The target is a secreted protein.

Target sequence: MVTMTARNPDAVEHTASPTVGAVMVDQRNGKVGVVMGHVGPYVQLRPPRGGREWDVPPEDVRPPTPTEELSAKVAVANRRWGR

Starting minibinder sequence: MSEKEKRELNKMLKKALKKEIEITERERPGEKDVIRSLKAAHSLVSRGYDITQPKPGSKNFAIRALNMLWELLNQ

Backbone model:
Amino acid sequence: MVTMTARNPDAVEHTASPTVGAVMVDQRNGKVGVVMGHVGPYVQLRPPRGGREWDVPPEDVRPPTPTEELSAKVAVANRRWGR
Amino acid sequence: MSEKEKRELNKMLKKALKKEIEITERERPGEKDVIRSLKAAHSLVSRGYDITQPKPGSKNFAIRALNMLWELLNQ
Repeated sequence: MVTMTARNPDAVEHTASPTVGAVMVDQRNGKVGVVMGHVGPYVQLRPPRGGREWDVPPEDVRPPTPTEELSAKVAVANRRWGR
Repeated sequence: MSEKEKRELNKMLKKALKKEIEITERERPGEKDVIRSLKAAHSLVSRGYDITQPKPGSKNFAIRALNMLWELLNQ
């Protein structure tokens, strides 16, 4: 996380420590998830509509497009609305 | 947030809500309260509701849901 702040916030984002609650994408398979935390070196994602979490190597985590992010957040809110 | 960004957000939100309604109706047709809430939120957004101006304390379930969505978008 530390190191080269000069290039920094954007480059660091895809390497190690996305914020818990952020929407990210596993670029290996295109799955969109919500960051739950880390399992060792891996980023743990959860499906926005619920289901089993899965672990993604940091280098395979990318930020979402605005459309991906909004759709995921609508799905998250949907889960909360309808319980 | 610029006015241009607010208009783009509203367009995307309208589409995302419509898509979520379709998914919920297809995958979870028994979730009638959720579907009703999604449709109400979609209607508000379609009528020009400004999600960036939350109305705290509202008893309207769709407005409360949109307030929550705005909070999620601002993290």

All structures and changes in binding described here are computed, not measured.

## Mutant 1: V34Q

With V34Q in the binder's second helix, predicted binding comes out much stronger than for the starting design, the first baseline. Valine touches only target G82, whereas glutamine also reaches target N78, so its greater length and polar tip may suit this spot. Elsewhere, binder L69 gains target A77, and binder F61 leaves target W81. This mutant becomes the baseline.

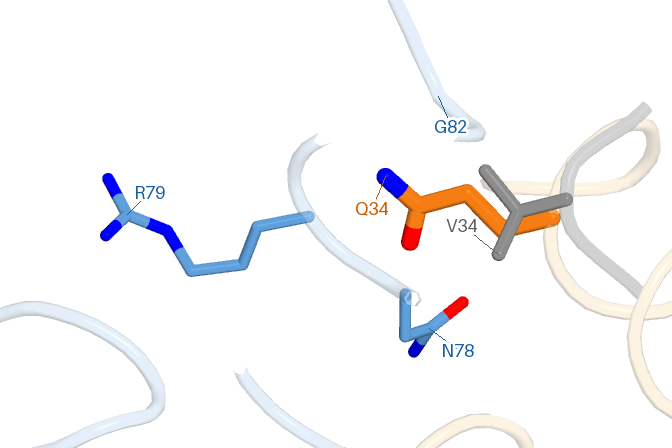
V34Q beside target N78, R79 and G82, with the old side chain gray, the new one orange and target residues blue. Here and below, any dashes link polar atoms that lie close in one sampled model; the discussion ignores those that don't recur across predictions.

## Mutant 2: F61P

F61P, in the third helix, reads as a non-event for predicted binding. The baseline phenylalanine has no stable contact, and proline only grazes target W81, so there is apparently little to lose. The baseline keeps F61.

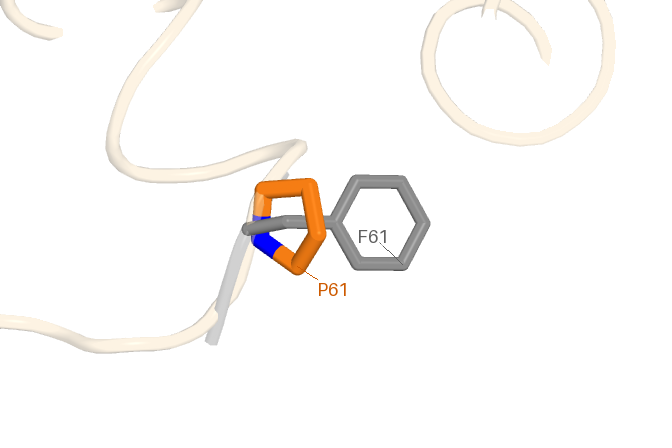
F61P, with no target residue near enough to be drawn.

## Mutant 3: M12L, A16H, Q34Y

In this binder, M12L, A16H and Q34Y together sharply reduce predicted binding. The original residues touch target P66, L70 and the N78/G82 pair, respectively, but the mutant cannot be placed reliably. The two new rings may crowd the interface, although no single replacement can be blamed. None is kept.

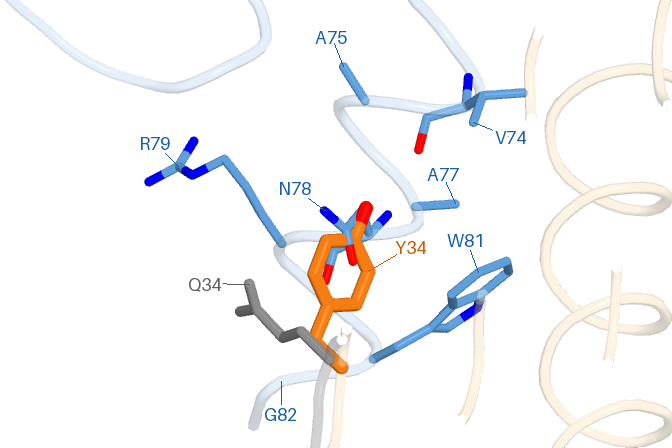
Q34Y overlaid on the baseline pose, near target N78, W81 and G82.

## Mutant 4: Q34L, L38S, A65Y

Computationally, the binder carrying Q34L, L38S and A65Y binds far less favorably than the baseline and is set aside. No dependable bound arrangement emerges. All three positions normally touch target N78, W81 or both, so changing their size or polarity at once plausibly disrupts one shared patch.

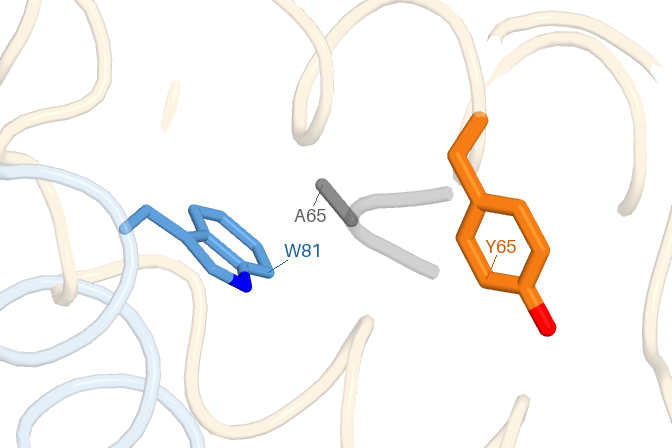
A65Y overlaid on the baseline pose, beside target W81.

## Mutant 5: L69I

For L69I, in the third helix, the predicted effect is inconsequential. Isoleucine keeps target V74 and A77 while trading K73 for W81. Among other adjustments, binder A65 loses its backbone hydrogen bond to target W81. Either hydrophobic isomer seems to serve, and L69 stays.

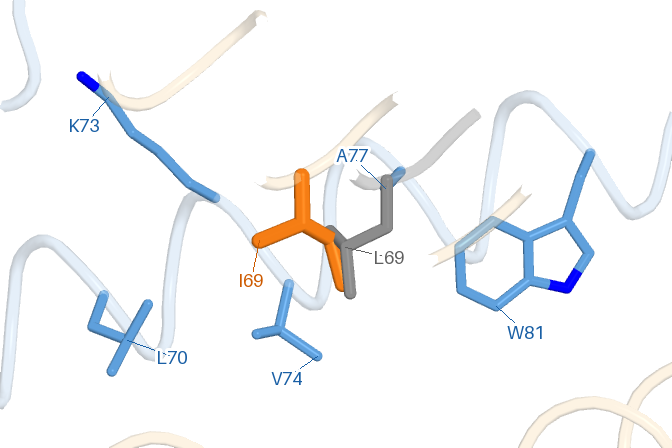
L69I among target L70, K73, V74, A77 and W81.

## Mutant 6: E20I

With E20I in the first helix, predicted binding comes out much weaker than for the baseline. Glutamate forms a salt bridge with target R49, hydrogen-bonds to N78 and lies against V74 and A75. Isoleucine can make neither polar interaction, which may explain why its complex is uncertain. E20 is retained.

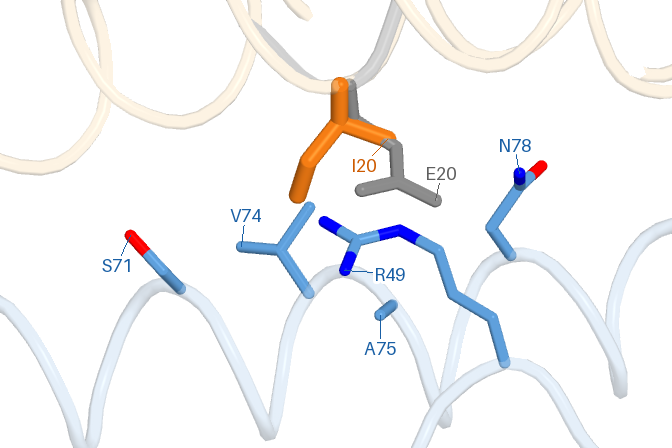
E20I overlaid on the baseline pose, near target R49, V74, A75 and N78.

## Mutant 7: L13F

L13F, also in the first helix, amounts to a large predicted loss and is dropped. Both side chains rest against target L70, and the mutant even adds contacts from binder M12 to target L70 and from binder M68 to target A77. The contacts do not explain this result.

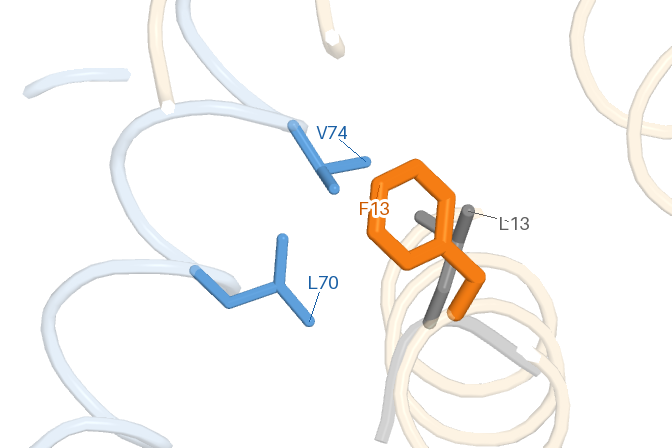
L13F beside target L70 and V74.

## Mutant 8: L66Y, M68Y, L69E

In this binder, the third-helix replacements L66Y, M68Y and L69E greatly reduce predicted binding. Binder Y66 reaches target L70, and the new glutamate forms a salt bridge with target K73, but Y68 gives up methionine's contacts with target R80 and W81. The binder shifts, losing L38's packing and A65's hydrogen bond with W81, though F61 now touches it. The gains apparently cannot offset the losses, and the baseline stands.

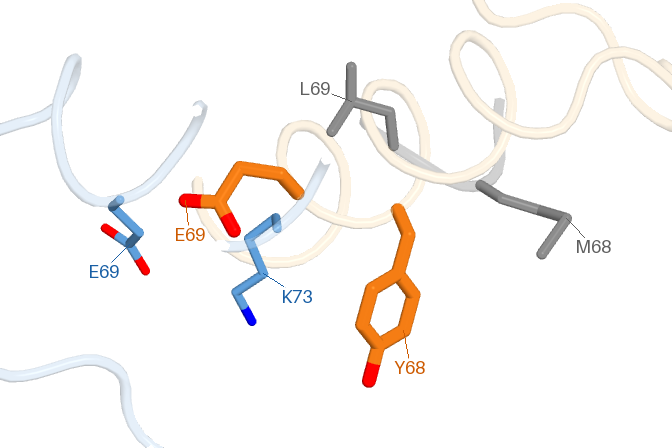
L69E and M68Y near target E69 and K73, with the old binder overlaid on the new pose.

## Mutant 9: E20D

Computationally, the binder carrying E20D compares very unfavorably with the baseline. Aspartate preserves the salt bridge to target R49 and the hydrogen bond to N78, losing only the contact with A75. That seems little for so large an effect, but a side chain one carbon shorter may make the same bonds with poorer geometry. Glutamate stays.

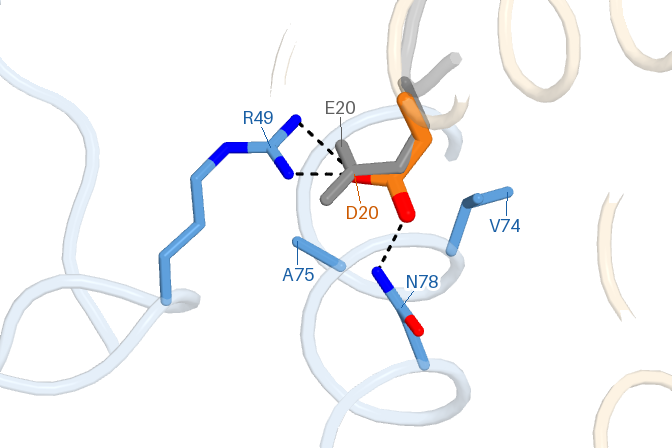
E20D among target R49, V74, A75 and N78.

## Mutant 10: E20D, Q34V, L38E

For E20D, Q34V and L38E together, the computed verdict is strongly detrimental, with no trustworthy placement on the target. Aspartate at 20 and valine at 34 each fare poorly in single comparisons, so the cost of putting a charge where L38 meets target N78 and W81 cannot be separated out. All three are discarded.

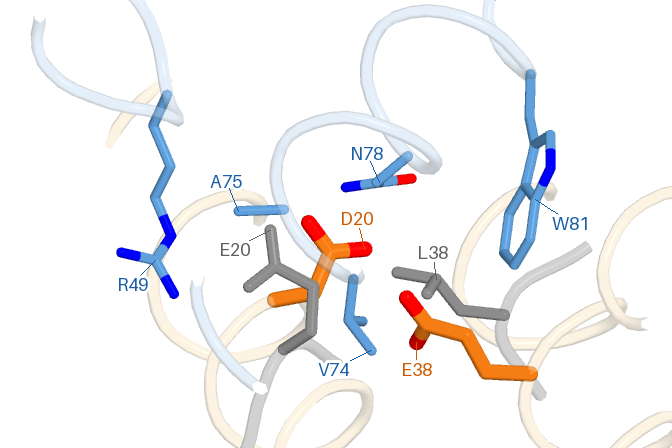
E20D and L38E overlaid on the baseline pose, near target R49, N78 and W81.

## Mutant 11: E20K

With E20K, predicted binding comes out far weaker than for the baseline, and the bound structure is uncertain. Lysine would put a positive charge near target R49, presumably turning attraction into repulsion. The baseline is unchanged.

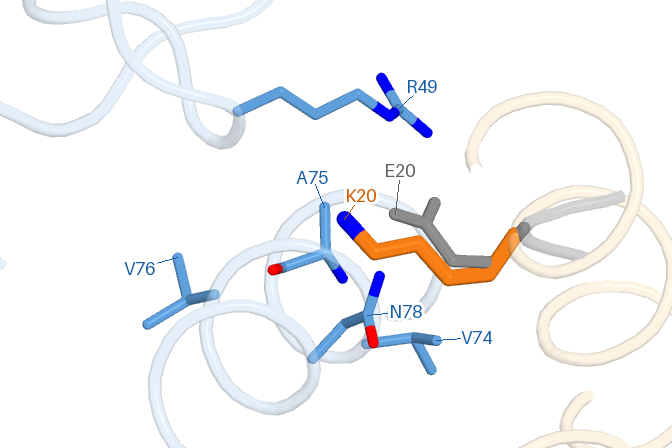
E20K overlaid on the baseline pose, near target R49, V74, A75 and N78.

## Mutant 12: A16M

A16M, in the first helix, reads as a loss for predicted binding. Alanine touches only target L70, while methionine also reaches S71 and V74, and binder A41 gains target W81. Wider contact need not mean better fit, and the space may simply suit a small residue. A16 remains.

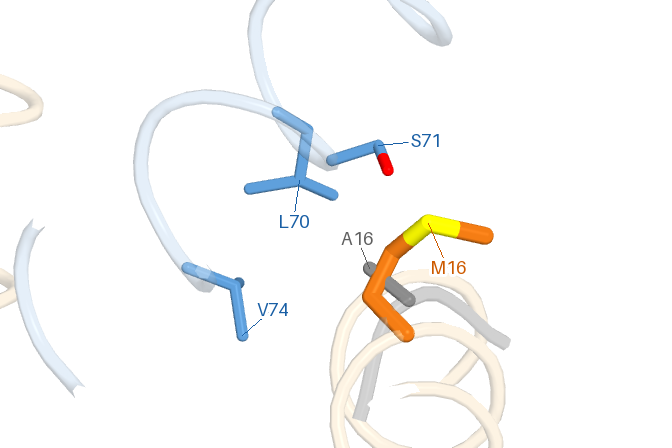
A16M against target L70, S71 and V74.

## Mutant 13: T24V

In this binder, the first-helix replacement T24V greatly reduces predicted binding. Valine resembles threonine in shape but lacks the hydroxyl for hydrogen bonding to target N78, which it only brushes. Binder E20 loses its hold on N78 too, probably leaving that amide short of partners. The mutant does not displace the baseline.

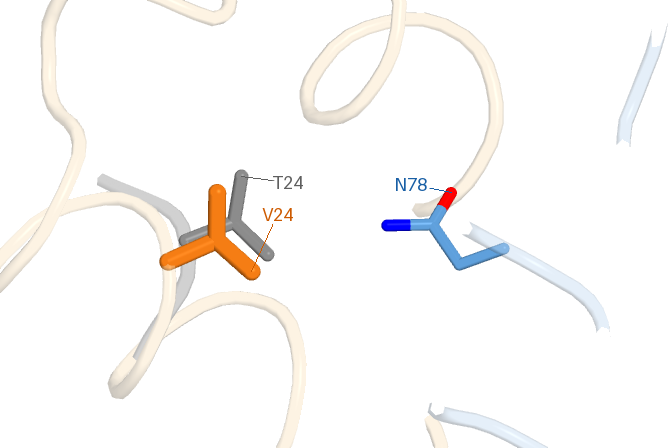
T24V beside target N78.

## Mutant 14: L72H

Computationally, the binder carrying L72H in its third helix binds less favorably than the baseline. Leucine covers target V76 and A77, whereas histidine lies against target K73, with a backbone hydrogen bond to it. The lost nonpolar packing likely matters more, and L72 is kept.

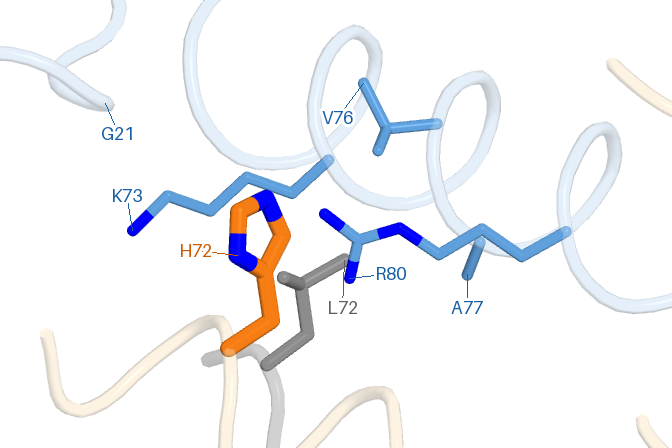
L72H near target K73, V76, A77 and R80.

## Mutant 15: E20V

For E20V, the predicted effect is severely detrimental. Valine fits against target S71, V74 and A75, and binder M12, A16 and L17 gain contacts. However, the salt bridge to target R49 disappears, as do the hydrogen bonds from positions 20 and 24 to target N78. Extra packing appears a poor substitute, and the baseline holds.

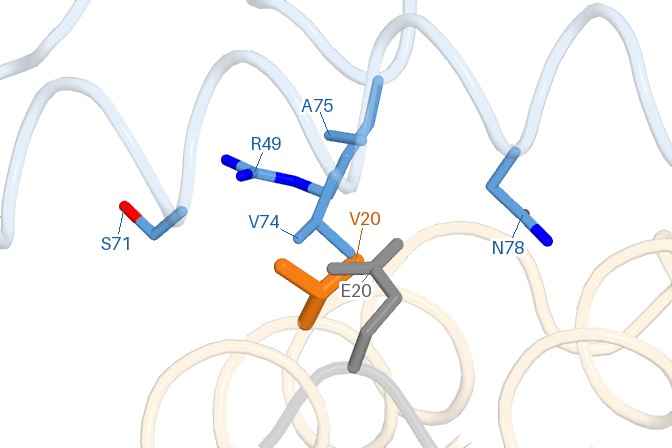
E20V among target R49, S71, V74, A75 and N78.

## Mutant 16: T24V, Q34A, A65F

With T24V, Q34A and A65F, one in each helix, predicted binding comes out stronger than for the baseline. Binder A65 contacts only target W81, whereas phenylalanine gives up the backbone hydrogen bond there but spans A77, N78 and W81. Binder S37 gains a hydrogen bond to W81, and binder R64 settles against that ring as L38 leaves it.

Meanwhile, V24 and A34 scarcely reach target N78, and binder E20 loses contact with it. Since T24V alone is costly, the rearrangement around W81 plausibly compensates, although no mutant isolates A65F or Q34A. All three replacements enter the baseline.

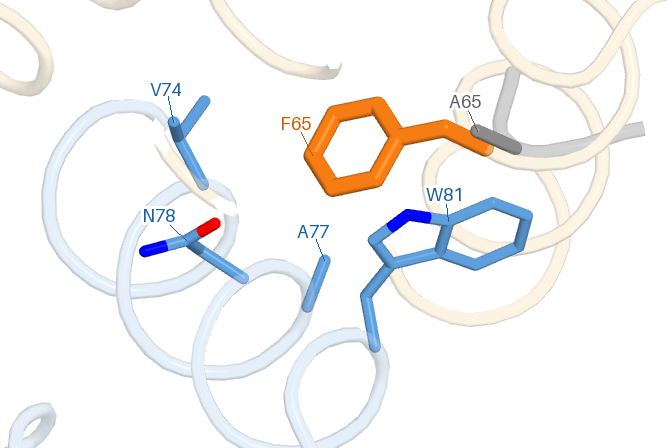
A65F among target V74, A77, N78 and W81.

## Mutant 17: E20F

E20F amounts to a large predicted loss, with no reliable model of the complex. In this baseline glutamate no longer bonds to target N78, but still pairs with R49 and touches V74 and A75. Lost charge, added bulk or both may be responsible. E20 stays.

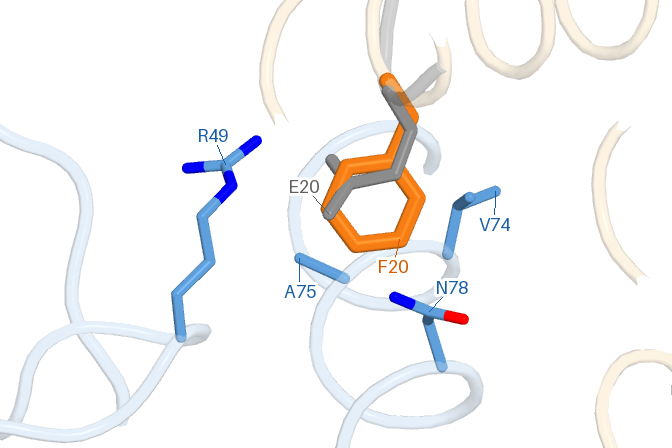
E20F overlaid on the baseline pose, near target R49, V74, A75 and N78.

## Mutant 18: S37T

In this binder, the second-helix replacement S37T boosts predicted binding and is carried forward. Both residues hydrogen-bond to target W81 and rest against it, so the contacts alone give no reason. Threonine's extra methyl group may steady the hydroxyl or tighten the fit.

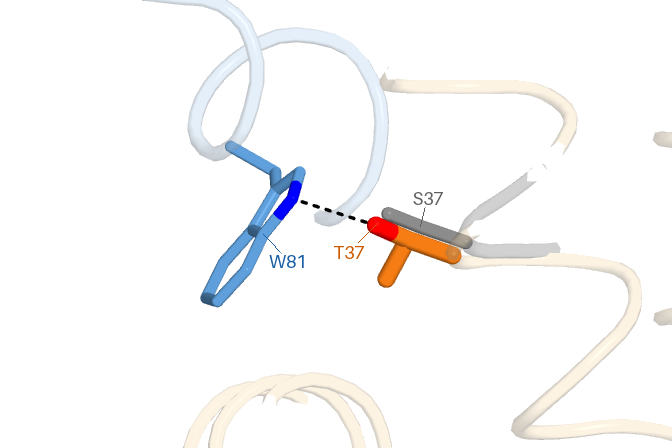
S37T beside target W81.

## The final design

Mutant 18 is the best overall, with predicted binding far stronger than at the start. It differs from the starting sequence by T24V, V34A, S37T and A65F.

Final sequence: MSEKEKRELNKMLKKALKKEIEIVERERPGEKDAIRTLKAAHSLVSRGYDITQPKPGSKNFAIRFLNMLWELLNQ

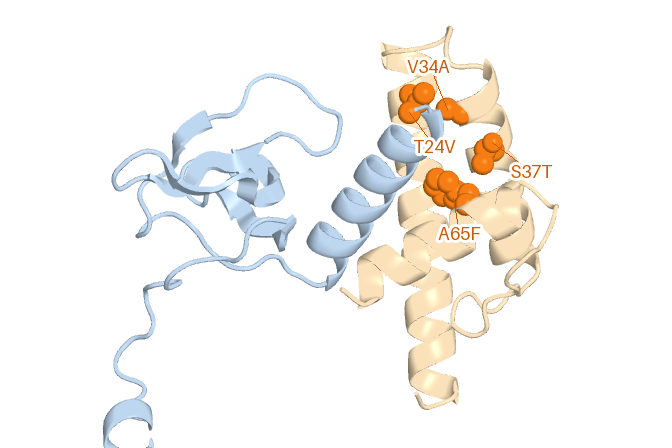
The final complex, with the target pale blue, the binder pale orange and side chains that differ from the start as orange spheres.

## What this target wants

The predictions favor a hydrophobic face along the target helix from P66 to W81. Binder M12, L13, a small A16 and L73 gather around target L70, while M68, L69 and L72 cover the stretch from target K73 to W81, with isoleucine tolerated at 69. Around W81, the favored combination is an aromatic residue at binder position 65 and a hydrogen-bonding threonine at 37, tested alongside V24 and A34. Position 20 calls for glutamate opposite target R49, apparently for both its charge and its reach.

The predictions disfavor shorter, nonpolar or positive residues at 20, added bulk at 13 or 16, histidine at 72, and removing the hydrogen bonds to target N78 without compensating changes nearby.